**Supplementary Note: Point mutations in a 64-residue minibinder against the Halomonas sigma factor YlaC**

Two adjacent phenylalanines, exposed next to a lysine-bearing helix, are the most distinctive feature of the site studied here. They belong to the RNA polymerase sigma factor YlaC from Halomonas; sigma factors direct RNA polymerase to promoters. The binder is a small three-helix protein. No laboratory measurements were made: the structures, the contacts and the effects on binding described below are all computational predictions.

Target sequence (YlaC, possibly one domain of the protein): MMVAEFSLDSRDDSALLAAMAHRDMTALEHFYRRHQQRVYRFLLSRLNDPFVANDLLNDTMLEVWRAAGGFRGQSRATTWLLGIAHHRVLDYWRQQGRRPFEEIDESLPDETPNADIEAAIEAASDRAKLNDCLSRLTPEHREILHLVFFEELDYRDIGEILDIPEGTVKSRVFHAKKSIKRELTRVGRRTK

Starting binder sequence: MELFYIIVAAAVIADVLGDQISDEEYEKFKEKSKEEFKELGEEDSEDAKKYFRILEKKYKEAKK

Computed backbone of the complex, before any changes:
Amino acid sequence: MMVAEFSLDSRDDSALLAAMAHRDMTALEHFYRRHQQRVYRFLLSRLNDPFVANDLLNDTMLEVWRAAGGFRGQSRATTWLLGIAHHRVLDYWRQQGRRPFEEIDESLPDETPNADIEAAIEAASDRAKLNDCLSRLTPEHREILHLVFFEELDYRDIGEILDIPEGTVKSRVFHAKKSIKRELTRVGRRTK
Amino acid sequence: MELFYIIVAAAVIADVLGDQISDEEYEKFKEKSKEEFKELGEEDSEDAKKYFRILEKKYKEAKK
């Protein structure tokens, strides 16, 4: 009777997906509970809108249910899962008329003196300043920082999730790091 | 509450600037972070544990 809750499903992600392909709704519930925060945080990092992120989380899990039989195990289930979430974001933005992301070349001189480091540290220590800083990044830069630093994924896995070449991942990481450093320095210099 | 953004920022600070900050500055930043989690009631949360693990990892990597 209480077996489903007590069992704390010991099946790995591949086994849960295989069970879903055979219409096991308990496997879907366990997969959802295991991964809901991961998917929500990924969506929120890109959308910066909790209401939309929650809607797309639900859409993502519905697609997992529909597509579970197509999981081939050539990637980790979490990589495959976040790839589905990525496509939900792309579909959402297409419906909103959003243009594709283009990396802007900023090969201007870098002026990062030592005083900028102190400002950046100060901003990162202040929760309100930090949130302001992150909100000013492009969605794609917030996303790539989340995948690199929070999910701790290598660039190959990130490229698979985002359906972009690994070289594009490297370039986006480089620009995202530059952007976050610039924003932390700017916000930190406004210390009041 | 956006605690995961704090983790991203800490990792960025340690990764991008870690070779330019002193051990004293790092420890001061780490102590301030502990006070922030304590004020949030998250001192023993899984997010706090992840935060300090990632921060330490990135700082050690930057110092090498």

The phenylalanines are Phe149 and Phe150 of the target. Around them lie a nonpolar surface formed by Leu44, Ile117, Ala120, Ala124, Leu130, Leu134, Leu145 and Ile180, and a charged rim that includes Arg41, Arg127, Lys177 and Lys181 on one hand and Glu122 and Glu152 on the other. In the starting model, helix 1 of the binder supplies most of the nonpolar contacts. Its Phe4 and Ile7 meet Phe150, Ala11 and Val12 meet Phe149, and Asp15 pairs with Lys177. Helix 2 lies near Ser125 and Arg127, while helix 3 places Lys50, Arg53 and Lys57 near Phe150 and Glu152. Each design below is compared with the running best, which at the outset is the starting binder.

1. V8E/R53K. Val8, on helix 1, packed against target Leu145, and Arg53, on helix 3, formed a salt bridge with target Glu152. Together the mutations are expected to reduce affinity, and the starting binder remained the running best. In the model, Glu8 turned to His146, with hydrogen bonds to its side chain and backbone, while Lys53 made no lasting contact with the target. The likely reason is that a nonpolar contact and a salt bridge were both given up, which the new polar contacts did not repay.

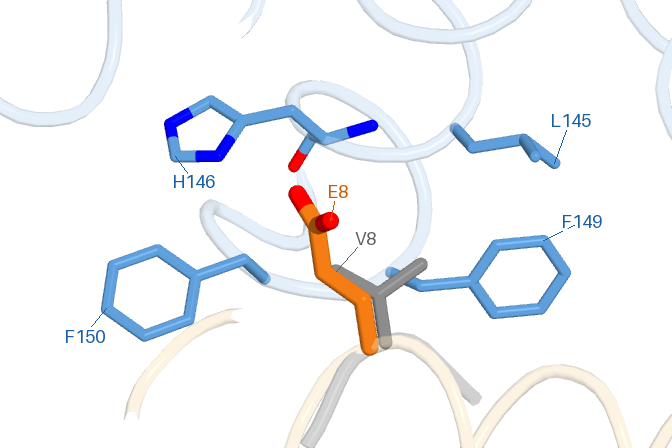
V8E, with the old side chain in gray, the new one in orange and target residues Leu145, His146, Phe149 and Phe150 in blue. In every panel, a dashed line is a polar contact in that particular model; the text follows the consensus of the predictions, so the two can differ.

2. F29Y/K50R. Phe29, on helix 2, packed against target Ala124 and Ser125. Lys50, on helix 3, packed on Phe150 and hydrogen-bonded to its backbone. This pair is predicted to be harmless, leaving affinity essentially unchanged, and it was not carried forward. Tyr29 made only marginal contact with Ala124 and Ser125, whereas Arg50 kept both the packing and the hydrogen bond. Arginine probably substitutes well here because it preserves the positive charge and the long side chain.

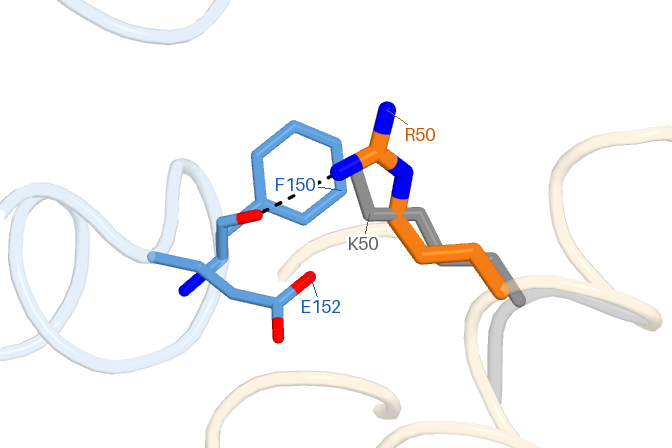
K50R on helix 3, shown with target residues Phe150 and Glu152.

3. A11L/L17Y. Both positions are on helix 1. Ala11 packed against target Phe149, and Leu17 against Ile117 and the side chain of Lys181. Predicted affinity is lower than that of the running best, which stayed in place. The contacts do not explain this. Leu11 still packed on Phe149, and Tyr17 kept its neighbors while adding Ala120 and a hydrogen bond to Thr185. Crowding by the two larger side chains is possible, but the model does not show it directly.

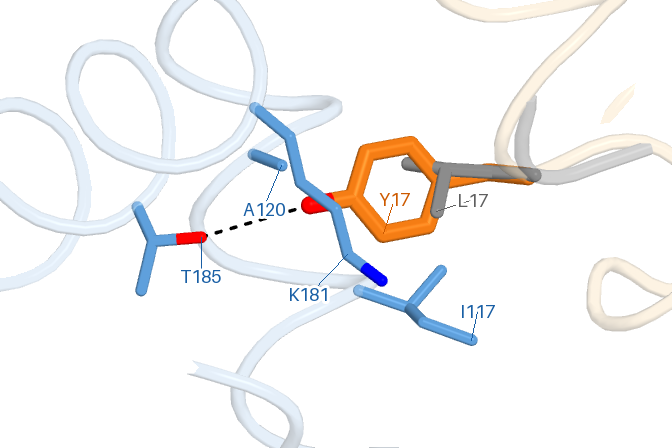
L17Y near the end of helix 1, shown with target residues Ile117, Ala120, Lys181 and Thr185.

4. Y5D/I6V. Tyr5, on helix 1, packed on target Ser45 and Leu134 and hydrogen-bonded to the backbone of Leu44; its neighbor Ile6 packed on Arg127 and Leu130. The double mutant is expected to reduce affinity greatly, and the running best was unchanged. Asp5 touched only Leu134, and Val6 had little more than a glancing contact with Leu130. A small, charged side chain is a plausible poor match for leucine, and the shorter valine probably added to the loss.

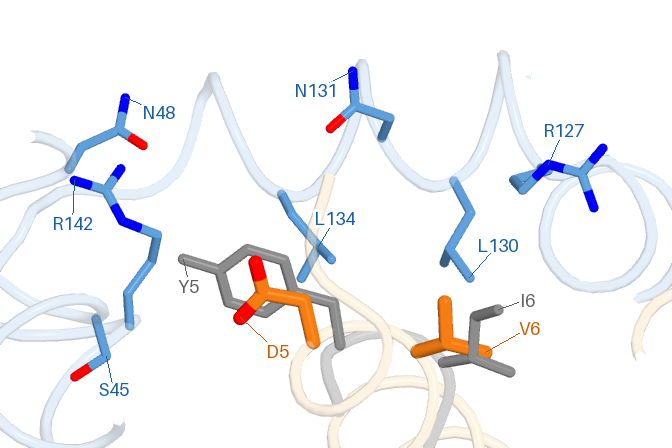
Y5D and I6V on helix 1, shown with target residues Ser45, Asn48, Arg127, Leu130, Asn131, Leu134 and Arg142.

5. E25Q/K34R. Glu25, at the start of helix 2, sat close to target Glu118, a residue of the same charge. Lys34, also on helix 2, had no lasting contact with the target. Predicted affinity increases with this pair, which became the running best. Gln25 formed a hydrogen bond with Glu118, Arg34 remained without a steady contact, and Phe29 now also packed on Ile121. Relief of the repulsion between two negative charges may have contributed, although the two mutations were not tested apart.

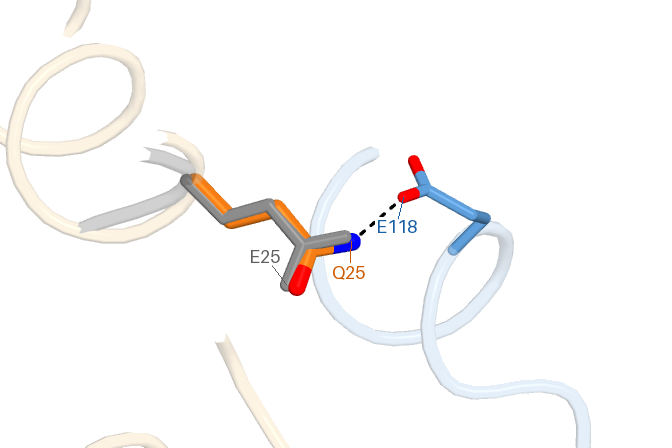
E25Q at the start of helix 2, shown with target residue Glu118.

6. A11F/K58M. Ala11 and Lys58, on helices 1 and 3, both packed against target Phe149. The combination is predicted to be harmful, with a large loss of affinity, and design 5 remained the running best. Phe11 and Met58 each still packed on Phe149. Elsewhere, however, Phe4 lost Arg41, Leu44 and Phe150, gaining only Ser45, while Tyr5 and Ile13 picked up contacts with Leu130 and Ile121. A plausible reading is that the added bulk disturbed the start of helix 1, though which mutation was responsible is unresolved.

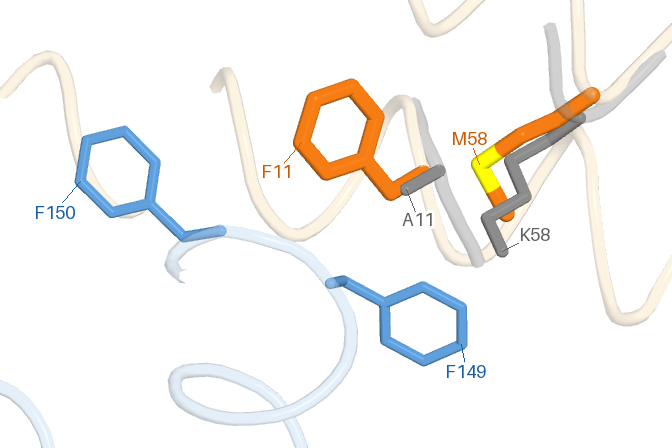
A11F and K58M, shown with target residues Phe149 and Phe150.

7. Y5F/K32R. In the running best, Tyr5 packed on target Leu134. Lys32, on helix 2, formed a salt bridge with Glu122 and also hydrogen-bonded to and packed on Ser125. These mutations are expected to hurt, and they were not retained. Phe5 packed on Leu44 as well as Leu134, and Arg32 kept its salt bridge and hydrogen bond but not its packing on Ser125. Ile21 gained Ile117, while Ile6 lost Leu130. These modest shifts do not clearly account for the result.

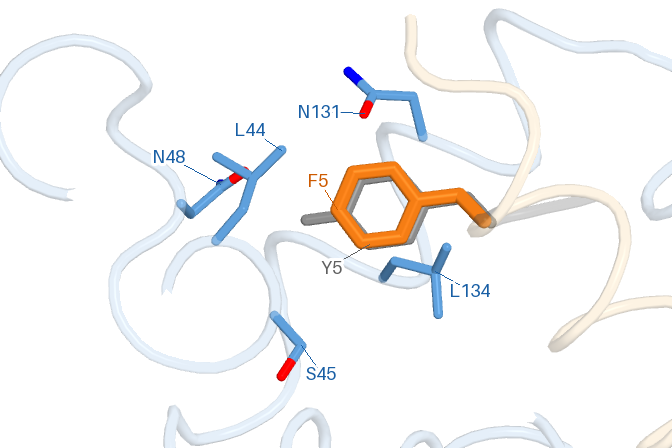
Y5F on helix 1, shown with target residues Leu44, Ser45, Asn48, Asn131 and Leu134.

8. E36A/K50P. Glu36, on helix 2, formed a salt bridge with target Arg127, and Lys50 packed on Phe150 while hydrogen-bonding to its backbone. Predicted affinity is far lower, and design 5 was kept. The complex could not be modelled reliably, so no new contacts can be described for either residue. Proline fits poorly within a helix, which may be why the prediction broke down, but removal of the Glu36 charge could also have contributed.

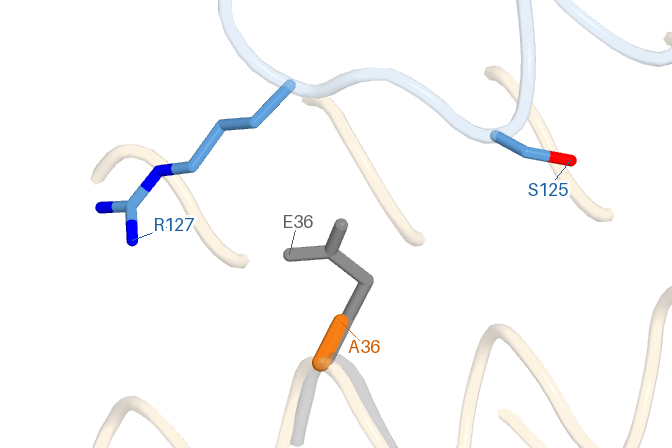
E36A on helix 2, shown with target residues Ser125 and Arg127.

9. I6K/A11W. Ile6 packed on target Arg127 and Leu130, and Ala11 on Phe149. Predicted affinity decreases, and the running best did not change. Lys6 found no steady partner. Trp11 spread over Leu145, Phe149, Lys177 and Ile180, yet Phe4 lost Arg41, Leu44 and Phe150. New contacts from Leu3 to Phe150, Tyr5 to Asn131 and Ile7 to Phe149 did not compensate. One likely factor is the exchange of a nonpolar side chain for a positive one beside Arg127.

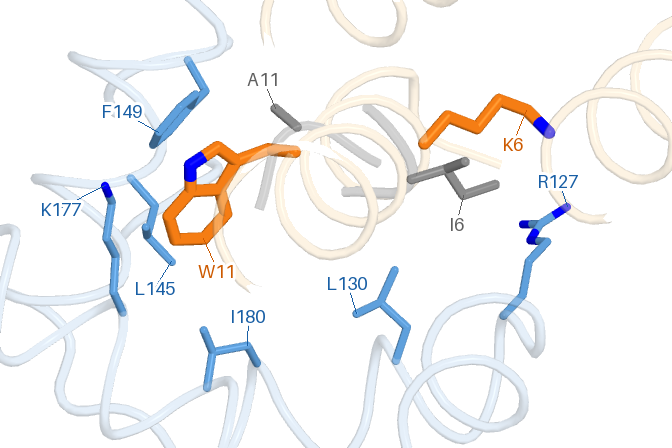
A11W and I6K on helix 1, shown with target residues Arg127, Leu130, Leu145, Phe149, Lys177 and Ile180.

10. F4P/A11H. Phe4, near the start of helix 1, packed on target Arg41, Leu44, His146 and Phe150, and Ala11 packed on Phe149. Affinity is expected to fall sharply, and design 5 stayed in place. Again the model gave no trustworthy placement, so the contacts of Pro4 and His11 are unknown. Replacing a large aromatic side chain with proline would remove much of the nonpolar cover at this point, which is a reasonable partial explanation.

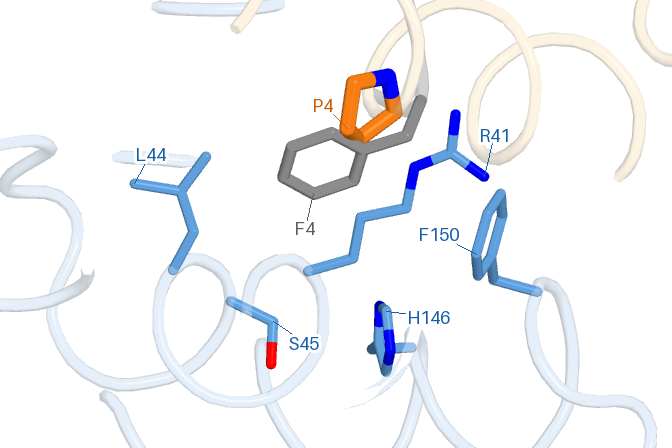
F4P at the start of helix 1, shown with target residues Arg41, Leu44, Ser45, His146 and Phe150.

11. L17Y/K57R. Leu17 packed on target Ile117 and Lys181, and Lys57, on helix 3, formed a salt bridge with Glu152. The pair is expected to reduce affinity and was set aside. Tyr17 reached Thr112 and Ala120 in addition to its former neighbors, and Arg57 preserved the salt bridge. Met1 gained Arg127, while Ile6 lost Leu130. The contacts therefore offer no clear explanation; the wider reach of tyrosine was not enough to secure a gain.

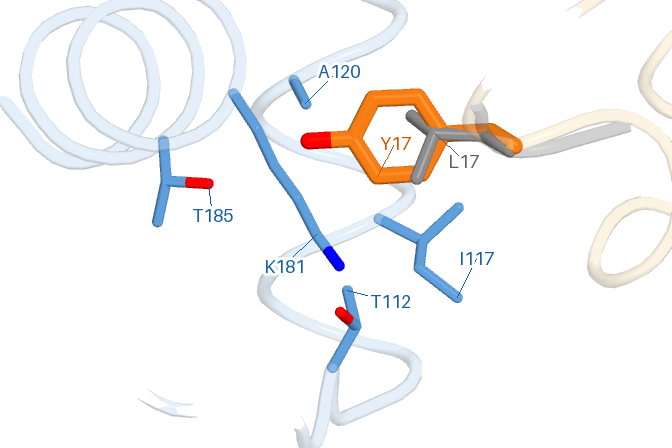
L17Y on helix 1, shown with target residues Thr112, Ile117, Ala120, Lys181 and Thr185.

12. F4M/V16I. Phe4 packed on target Arg41, Leu44, His146 and Phe150. Val16, further along helix 1, packed against the side chains of Lys177 and Lys181. Predicted affinity is higher, and this design replaced design 5 as the running best. Met4 kept Arg41, Leu44 and Phe150, exchanging His146 for Ser45, and Ile16 held both lysines. Ile6 lost Leu130 and Phe29 lost Ser125. Methionine is nonpolar and flexible, which may suit this mixed surface, but the share owed to each mutation is unknown.

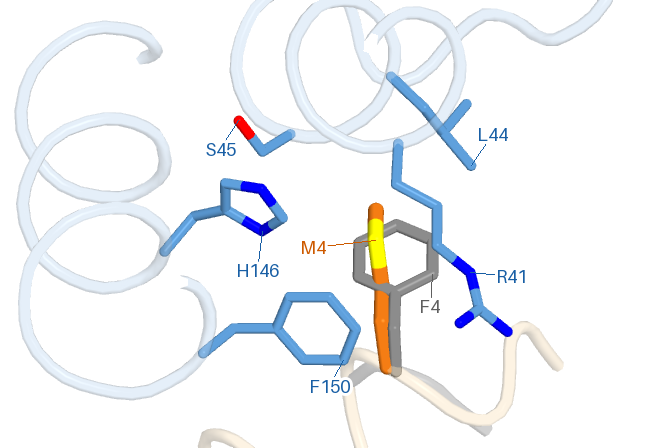
F4M on helix 1, shown with target residues Arg41, Leu44, Ser45, His146 and Phe150.

13. L40A/K58R. Leu40, on helix 2, packed on target Arg127, and Lys58 packed on Phe149. The two mutations are predicted to be harmful, and design 12 was retained. Ala40 lost its contact with the target. Arg58 stayed on Phe149 and added a hydrogen bond to the backbone of Val148. Met4 moved from Phe150 to His146, Phe29 regained Ser125, Tyr5 lost its hydrogen bond to the Leu44 backbone, and Val8 lost Leu145. The smaller nonpolar surface at position 40 is one probable contributor.

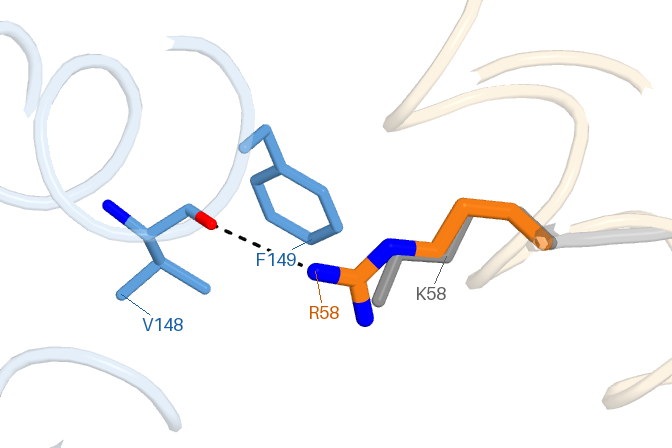
K58R on helix 3, shown with target residues Val148 and Phe149.

14. Y5E/K50R. Tyr5 packed on target Leu134 and hydrogen-bonded to Asn48 and to the backbone of Leu44. Lys50 packed on Phe150, hydrogen-bonded to its backbone and formed a salt bridge with Glu152. A large drop in affinity is predicted, and the running best stood. Glu5 kept only Leu134, and Arg50 kept Phe150 but not the salt bridge. Phe29 gained Ser125 as Leu17 lost Lys181. Putting a charged side chain in place of an aromatic one beside Leu134 is the likeliest cause.

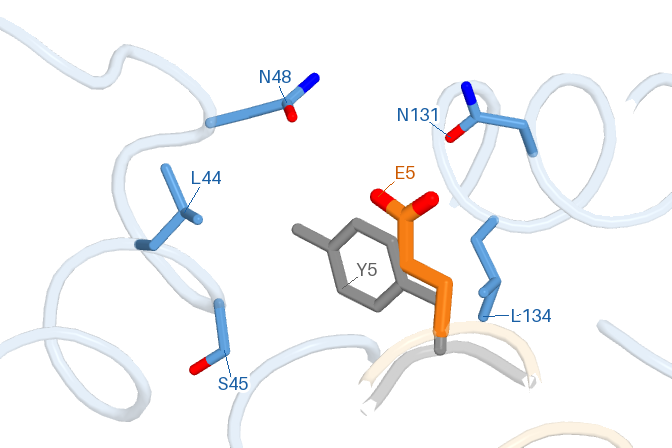
Y5E on helix 1, shown with target residues Leu44, Ser45, Asn48, Asn131 and Leu134.

15. K50W/I54Y. Lys50 made the same three interactions with target Phe150 and Glu152 as in the previous comparison, and Ile54, one helical turn further on, packed on Glu152. Predicted affinity is much lower, so design 12 was kept. Trp50 had only a weak contact with Glu152, and Tyr54 only weak ones with Phe149 and Glu152. Some helix 1 contacts were also lost, among them Met4 with Leu44 and Val8 with Leu145, despite new ones to Ile121 and Ser125. Loss of the positive charge facing Glu152 probably mattered.

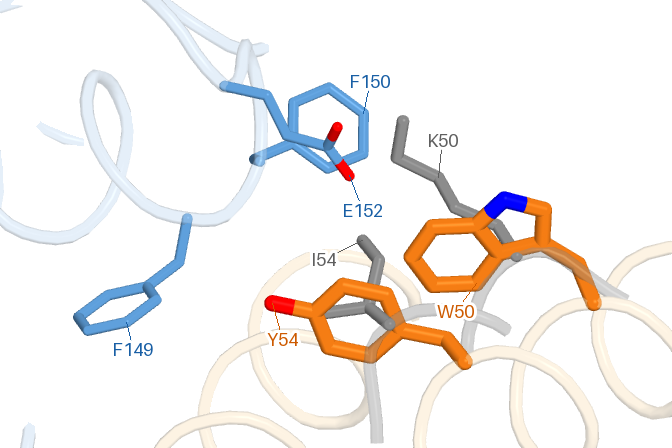
K50W and I54Y on helix 3, shown with target residues Phe149, Phe150 and Glu152.

16. I7M/L17V. Ile7 packed on target Phe150, and Leu17 on Lys181. The pair is expected to hurt badly, and it was not carried forward. Met7 still packed on Phe150, while Val17 touched Ile117 instead of Lys181. Met4 lost Phe150 and Ile13 lost Ala120, although Phe29 gained Ser125 and Glu39 formed a salt bridge with Arg127. The shorter valine may cover less of the nonpolar surface, but the contacts explain only part of so large a loss.

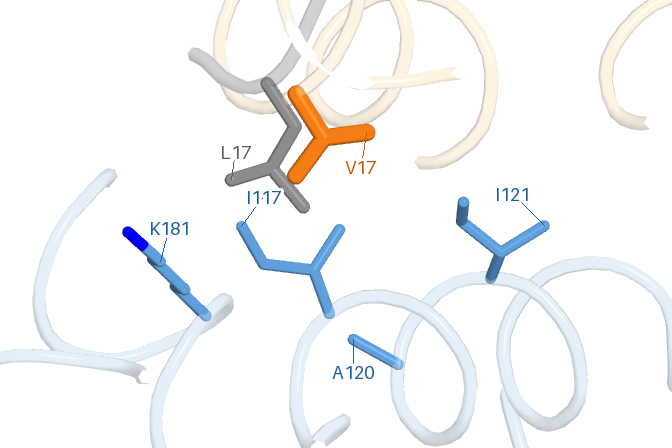
L17V on helix 1, shown with target residues Ile117, Ala120, Ile121 and Lys181.

17. Y5W/Q25E. Tyr5 packed on target Leu134 and hydrogen-bonded to Asn48 and the Leu44 backbone, while Gln25 hydrogen-bonded to Glu118. The second mutation restores the residue of the starting binder. Together they are expected to enhance affinity, and this design became the running best. Trp5 gave up the hydrogen bonds but packed on Ser45, Leu134 and Arg142. Glu25 had no steady contact, and Ile13 gained Ile121 as some peripheral contacts disappeared. The larger aromatic surface of tryptophan is a plausible source of the gain, though the mutations were not separated.

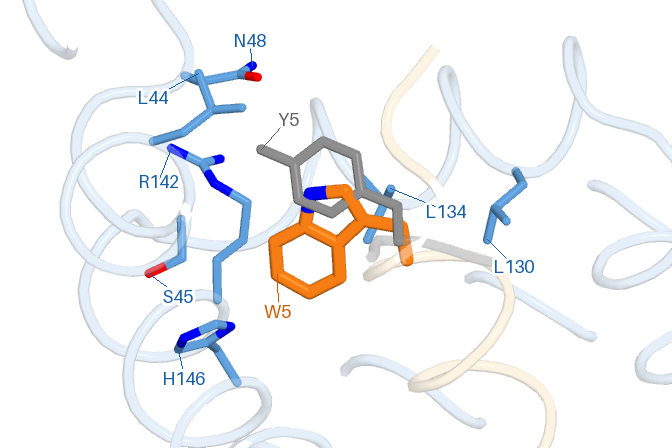
Y5W on helix 1, shown with target residues Leu44, Ser45, Asn48, Leu130, Leu134, Arg142 and His146.

Final binder sequence (design 17, the overall best): MELMWIIVAAAVIADILGDQISDEEYEKFKEKSREEFKELGEEDSEDAKKYFRILEKKYKEAKK

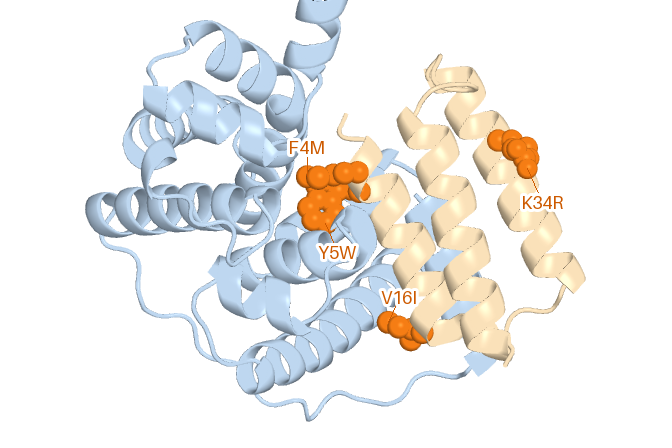
The whole final complex, with the target in pale blue, the binder in pale orange and the side chains that differ from the start as orange spheres.

The final design differs from the starting binder by F4M, Y5W, V16I and K34R, and its predicted affinity is much higher. Its modelled interface still rests on helix 1, with helix 3 holding Phe150 and Glu152 from the other side.

For this target, the predictions favor a nonpolar helix 1. Position 5 gives the clearest pattern: tryptophan appeared in an improved design, phenylalanine in a weaker one, and aspartate and glutamate in much weaker ones. A large aromatic side chain therefore seems best beside Leu134, and an acidic one is best avoided. Position 4 appears to suit flexible, nonpolar methionine near Arg41, Leu44 and Phe150, and proline there is a poor choice. Isoleucine at position 16 accompanied a gain against Lys177 and Lys181. Every replacement of Ala11, whether leucine, phenylalanine, tryptophan or histidine, came in a weaker design. Each had a partner mutation, so the case for a small residue facing Phe149 is suggestive rather than settled. Leu17 likewise did better than tyrosine or valine, with the same reservation.

On helix 3, the predictions favor a long, positively charged side chain at position 50, able to reach both the Phe150 backbone and Glu152. Arginine was harmless in one pair, while the designs with proline or tryptophan fared far worse. Arg53 and Lys57 also pair with Glu152, and keeping positive charge at both is the cautious choice. On helix 2, Lys32 complements Glu122 and Leu40 covers part of Arg127. Position 25 remains open, since both glutamine and the restored glutamate occurred in improved designs. In general, the predictions advise against placing charge on the nonpolar face of helix 1 or proline within a helix, and against assuming that a larger side chain with more contacts will bind more tightly.